Student: Which residue stands out at this site?

Tutor: An isoleucine on a target helix, beside a short strand, with aromatic nanobody side chains gathered around it. The target is 50S ribosomal protein L7ae from Candidatus Cloacimonadota, possibly one domain of it. All structures and binding changes here are computed, not measured.

Student: These are the sequences, numbered sequentially rather than by an antibody scheme.

Target: MVKESKEKVANMLRIARKAKAVAMGRIAVERSIKKGETLLIFAGKKENNFMRKRAQDCISKGIKISHLFDDSELSNIFGRQKLTLVAVIDKNFTRGINEILES

Starting nanobody: EVQLVESGGGLVQAGGSLRLSCAASGRTSSIGSVGWFRQAPGKERTFVARISWSGSTTYYADSVKGRFTISRDNAKNTVYLQMNSLKPEDTAIYYCAAEITNYNTLPDYYWGQGTQVTVSS

Computed backbone of the complex, before any changes:
Amino acid sequence: MVKESKEKVANMLRIARKAKAVAMGRIAVERSIKKGETLLIFAGKKENNFMRKRAQDCISKGIKISHLFDDSELSNIFGRQKLTLVAVIDKNFTRGINEILES
Amino acid sequence: EVQLVESGGGLVQAGGSLRLSCAASGRTSSIGSVGWFRQAPGKERTFVARISWSGSTTYYADSVKGRFTISRDNAKNTVYLQMNSLKPEDTAIYYCAAEITNYNTLPDYYWGQGTQVTVSS
Repeated sequence: MVKESKEKVANMLRIARKAKAVAMGRIAVERSIKKGETLLIFAGKKENNFMRKRAQDCISKGIKISHLFDDSELSNIFGRQKLTLVAVIDKNFTRGINEILES
Repeated sequence: EVQLVESGGGLVQAGGSLRLSCAASGRTSSIGSVGWFRQAPGKERTFVARISWSGSTTYYADSVKGRFTISRDNAKNTVYLQMNSLKPEDTAIYYCAAEITNYNTLPDYYWGQGTQVTVSS
């Protein structure tokens, strides 16, 4: 994938954070999945075991899990050293991200 | 693209057995795993079993452990679900799904059309 597309997705995530269109951290992401609000998850390697346990449920619900950003990249995008798991809960941001990655 | 074709569904009495097949074609080298999911009338689609494309790792829903076995024939790009000791509550449309691992983009899921399994008492 072109490096520009990855940077565009990172910027989209920063905007989504400001628009309160993301769930951040394991507790919030798990609750968002259960409520049917989650459309797309970005997970760093720290979160591999957490997401492995939930992979089947995500597949059933059509929730995509992306490892596009590693742990340090996710932390930098959101300005939080411990934040390596984020769910996008807004259809427009999800569609915008998909369009960037598919172009 | 990956195309999946399920087969092997049908009507069977409780206690009986069926073997479902999921034949994969197209860009199969990109498949990370294949799973079986089922949807009973009026209910949500739920997980049944999943196997990694290498064949080394399997996962089962608690409701089917000990009764169902998922396996893969690497030579035929086919994943099987052996269903033994079938119960009326196993009645559903069974779907296979392939997860395409893509390290630089979002993962894709490809679904078969489904095959009906009906278990009569």

That isoleucine is target I59. Each design mutates the nanobody and is compared with the reference, the best so far. Does L to Q at position 106 leave affinity intact?

Tutor: No, predicted affinity drops. In the CDR3 loop, L106 rests against target L40, K64, N98 and L101. Glutamine's polar amide may suit that partly greasy patch poorly, but the design has no reliable placement to inspect.

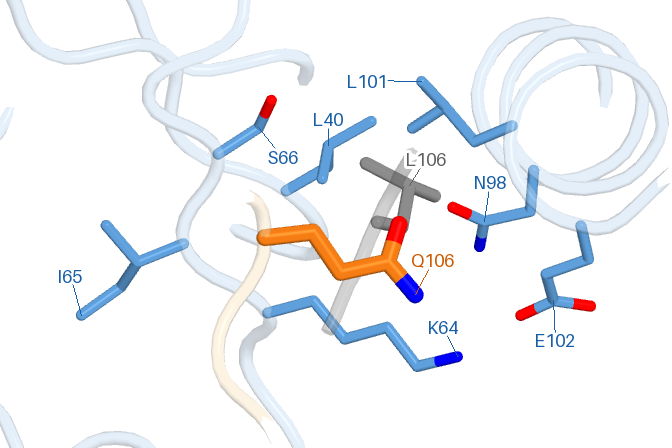
L to Q at position 106 near target L40, K64 and L101, with the old side chain gray, the new orange and the target blue. Only one of the repeated predictions is pictured each time, with dashes for its possible hydrogen bonds; the description keeps to bonds found in a majority of the models.

Student: Is N to F at position 104 worse than the reference?

Tutor: Yes, it is predicted to be worse. N104 touches target M1. Phenylalanine offers more nonpolar surface, yet no dependable complex emerges.

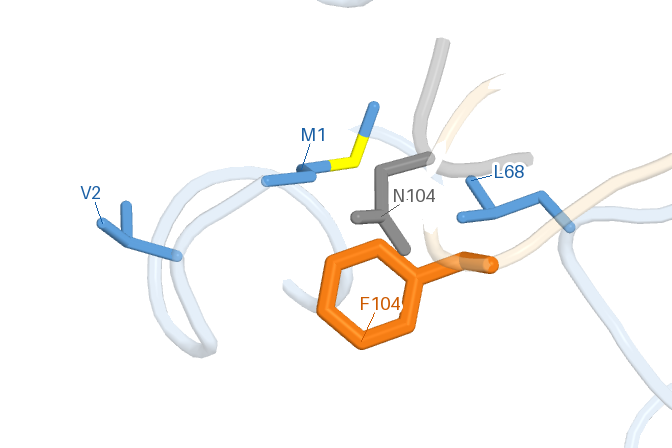
N to F at position 104, with target M1, V2 and L68.

Student: Your verdict on T to V at position 105: help, hindrance or neither?

Tutor: A predicted hindrance. T105 only grazes target L101. Valine replaces its hydroxyl with a methyl and leaves the docking uncertain, which so faint a contact does not explain.

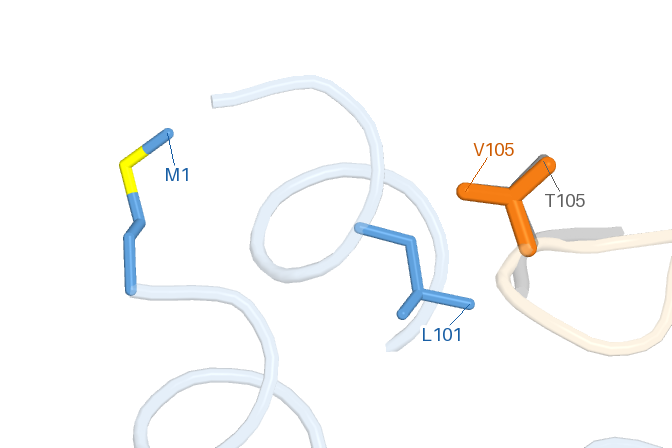
T to V at position 105, with target M1 and L101.

Student: Claim: N to L at position 104 binds about as well as the reference. True or false?

Tutor: False; it is predicted to bind worse. Like phenylalanine, leucine puts a hydrophobic group where asparagine meets target M1, without producing a credible arrangement.

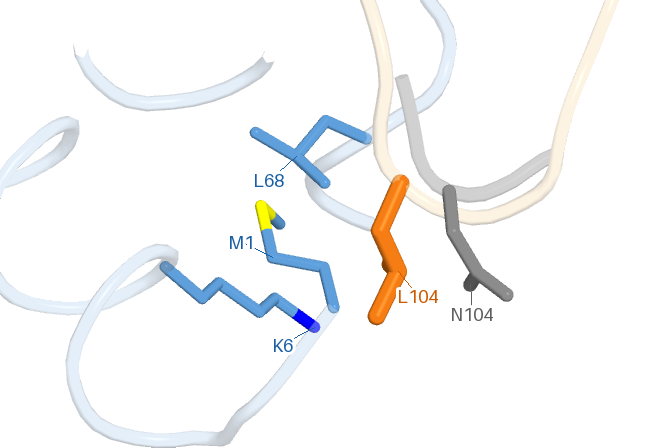
N to L at position 104, with target M1, K6 and L68.

Student: Does P to L at position 107 preserve affinity?

Tutor: No, computed affinity falls. P107 lies against K64 and I65 on the target strand. Leucine is bulkier and releases proline's backbone constraint; either might matter, as its placement is unresolved.

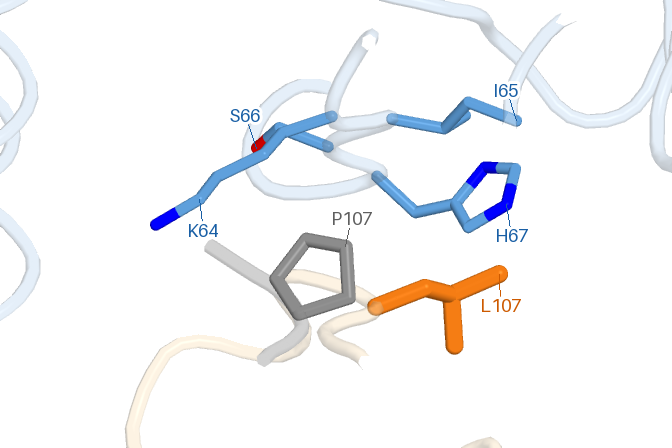
P to L at position 107, with target K64 through H67.

Student: Is E to H at position 99 worse?

Tutor: Yes, in the prediction. E99 just brushes target I59. Histidine trades a negative charge for a ring and gives no trustworthy docking, so the cause is unclear.

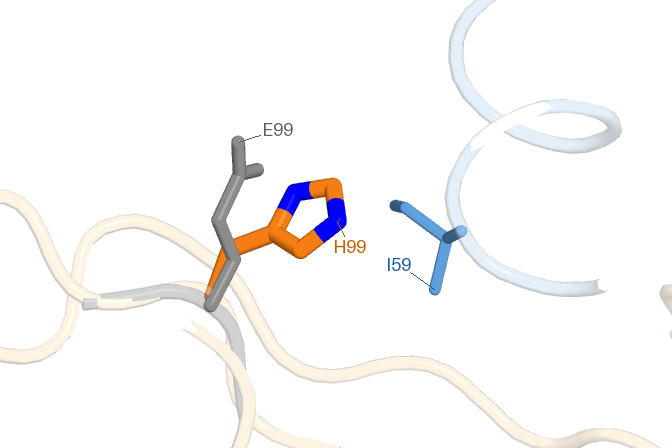
E to H at position 99, overlaid on the reference pose, with target I59.

Student: What about N to F at position 104 together with P to S at position 107?

Tutor: A large predicted help, and this becomes the reference. F104 trades the contact with target M1 for V2, S5 and L101. Where proline only lay against the strand, S107 hydrogen-bonds with target I65, including backbone to backbone. Proline lacks the backbone NH that such pairing can use.

Elsewhere, nanobody R50 gains hydrogen bonds to target Q56 and the R52 backbone, and nanobody N102 to the target L101 backbone, while L106 leaves target L40 and N98. Since F104 alone fares worse, serine may enable its fit, but serine is never tested alone.

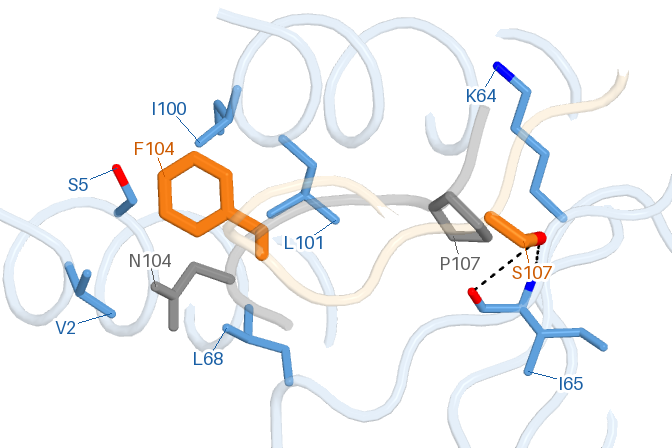
N to F at position 104 and P to S at position 107, with target V2, S5, I65 and L101.

Student: Claim: T to G at position 105 makes little difference.

Tutor: False; predicted binding is worse. In this reference, T105 packs against target H67 and hydrogen-bonds to the backbones of H67 and L68. Glycine has only a backbone bond to H67, and nanobody R50 loses its hydrogen bonds. Lost packing and a floppier loop are plausible causes.

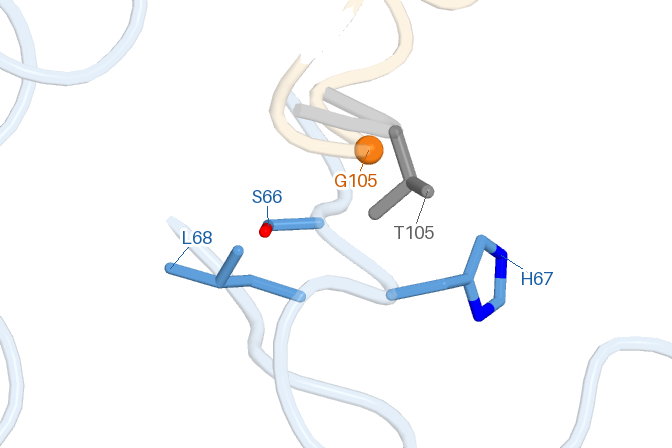
T to G at position 105, with target S66, H67 and L68.

Student: Does L to T at position 106 leave affinity intact?

Tutor: Predicted affinity actually increases, making this the reference. Leucine touches target K64, L101 and E102. Threonine keeps K64 and L101 and adds a hydrogen bond to S66. Nanobody T105 also pairs backbones with target H67, and the backbone of framework R45 bonds to target S60, which framework W111 stops touching. A short polar side chain may fit this strand better than glutamine's long one, though glutamine is tested in a different background.

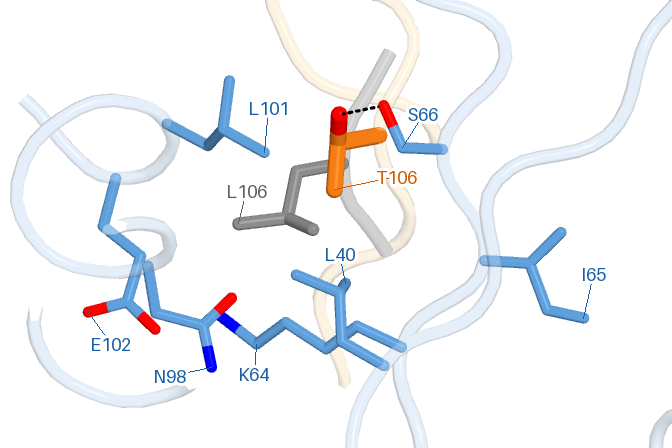
L to T at position 106, with target K64, S66, L101 and E102.

Student: Is A to V at position 97 worse?

Tutor: Yes, the prediction is worse. Alanine scarcely reaches target I59; valine presses against it, while nanobody Y109 loses contact with target K64. The extra bulk may disturb an already occupied area.

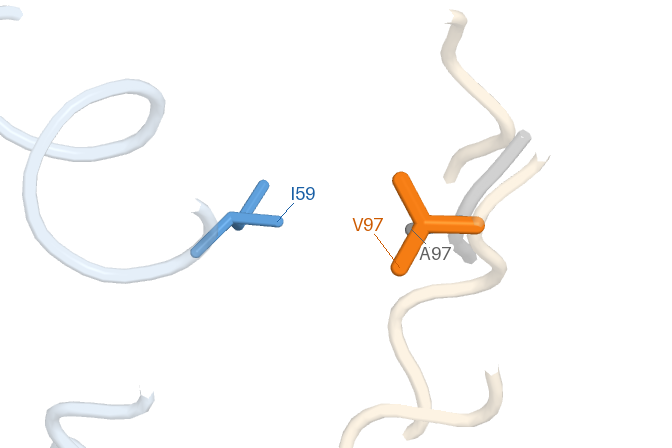
A to V at position 97, with target I59.

Student: Your verdict on Y to F at position 109?

Tutor: A large predicted hindrance. Y109 lies across target C58, I59, G62, I63 and K64 and hydrogen-bonds to the I63 backbone. Phenylalanine lacks only the hydroxyl, yet has no convincing pose, suggesting that this bond anchors the ring.

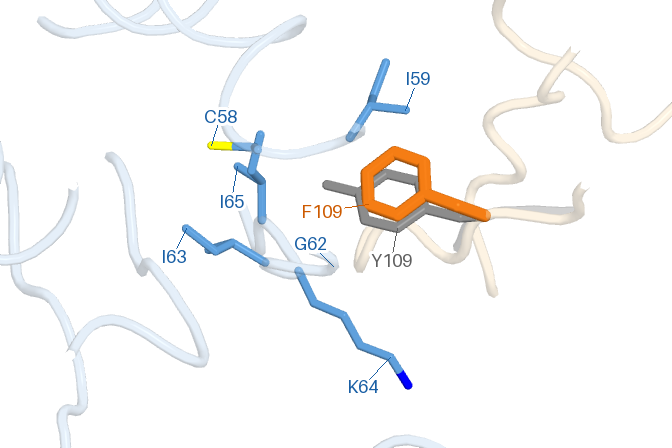
Y to F at position 109, with target C58, I59 and G62 through I65.

Student: Claim: Y to R at position 109 matches the reference.

Tutor: False; it is predicted to bind far worse, with no settled placement. Arginine can donate hydrogen bonds, but its flexible, charged chain probably cannot reproduce tyrosine's fit between target I59 and I63.

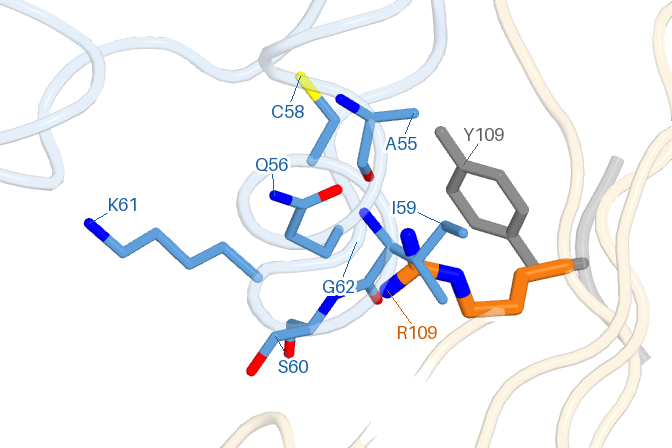
Y to R at position 109, overlaid on the reference pose, with target A55, Q56 and C58 through G62.

Student: Does affinity survive S to V at position 107?

Tutor: No, predicted affinity drops sharply. S107's bonds to target I65 give way to an uncertain complex. Valine, like leucine earlier, has a backbone NH, so that alone seems insufficient. Serine's small size or hydroxyl probably matters too.

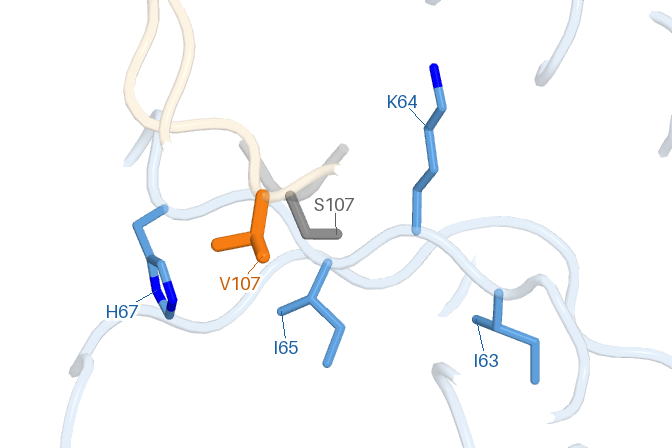
S to V at position 107, with target I63, K64, I65 and H67.

Student: Is T to R at position 105 worse?

Tutor: No, it is predicted to be better and becomes the reference. Arginine keeps threonine's packing and hydrogen bonds with target H67 but loses the bond to L68. Its long chain may cover H67 well, though no new contact explains the gain.

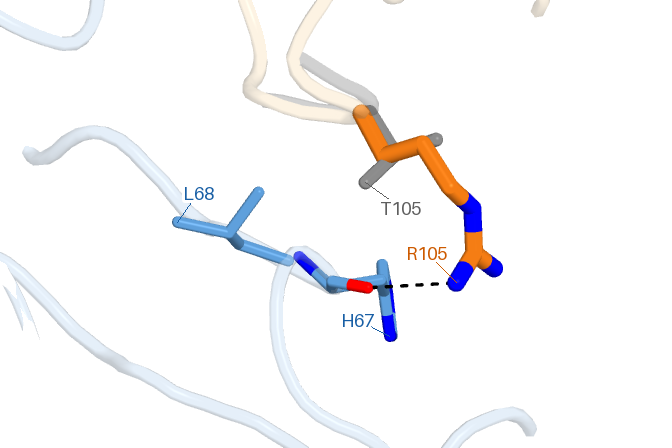
T to R at position 105, with target H67 and L68.

Student: Help or hindrance for D to E at position 108?

Tutor: Neither, really, by prediction, so the reference stays. D108 forms a salt bridge with target K64. The longer glutamate loses it and only skims target E102, suggesting the bridge is dispensable.

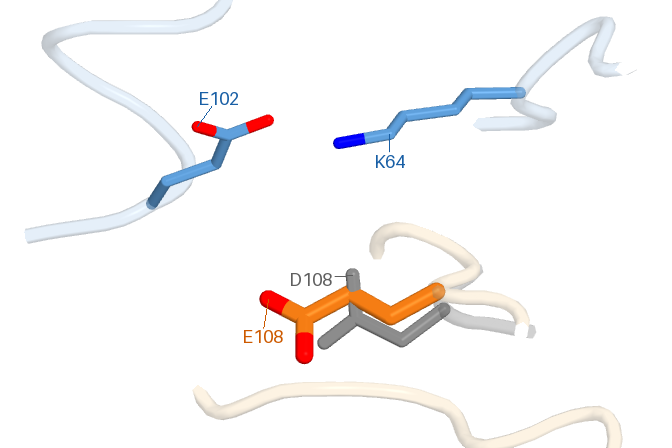
D to E at position 108, with target K64 and E102.

Student: Claim: T to F at position 106 with Y to L at position 109 binds about equally.

Tutor: False; predicted binding is far worse, and the pose shifts. F106 reaches additional target residues, L40, N98 and E102, but loses the hydrogen bond to S66. L109 loses the bond to target I63 and sits on Q56, I59 and S60. Nanobody S33 and G35 now bond to target Q56 in place of R50. Neither mutation is isolated, though the loss fits the other tyrosine replacements.

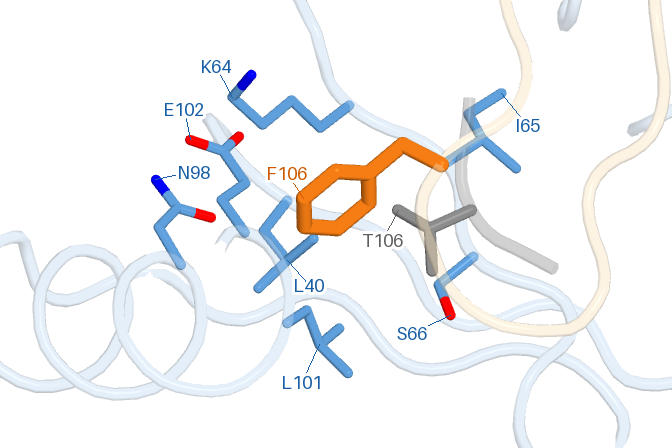
T to F at position 106, with target L40, K64, S66, N98, L101 and E102.

Student: Which design is best overall?

Tutor: The one carrying F104, R105, T106 and S107. It has a confidently modelled interface and is predicted to bind far better than the start.

Its sequence is: EVQLVESGGGLVQAGGSLRLSCAASGRTSSIGSVGWFRQAPGKERTFVARISWSGSTTYYADSVKGRFTISRDNAKNTVYLQMNSLKPEDTAIYYCAAEITNYFRTSDYYWGQGTQVTVSS

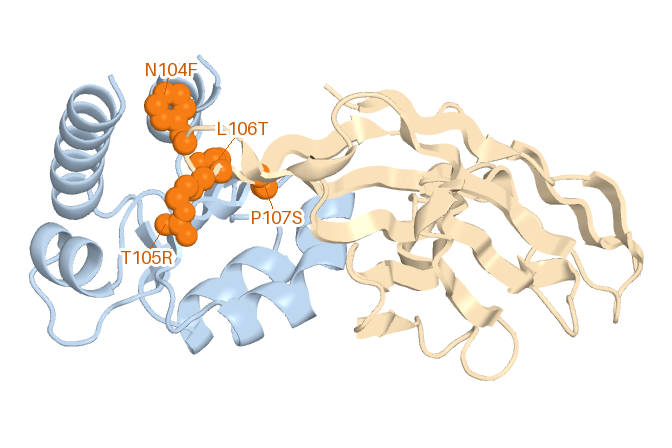
The final complex, with the target pale blue, the nanobody pale orange and mutated side chains as orange spheres.

Student: What does this target want from a binder?

Tutor: The predictions favor a CDR3 that hydrogen-bonds along target I63 to H67. That means tyrosine at 109 for the I63 backbone, small serine at 107 for I65, threonine at 106 for S66, and arginine at 105 against H67. Phenylalanine at 104 covers target V2, S5, L68 and L101, but is favored only alongside S107. Framework F37, F47 and W111 cover the helix around target Q56 and I59, supported by hydrogen bonds from nanobody R50. Position 108 accepts either acidic side chain.

The predictions argue against replacing Y109, putting branched hydrophobic residues at 107, using glycine at 105 or adding bulk at 97.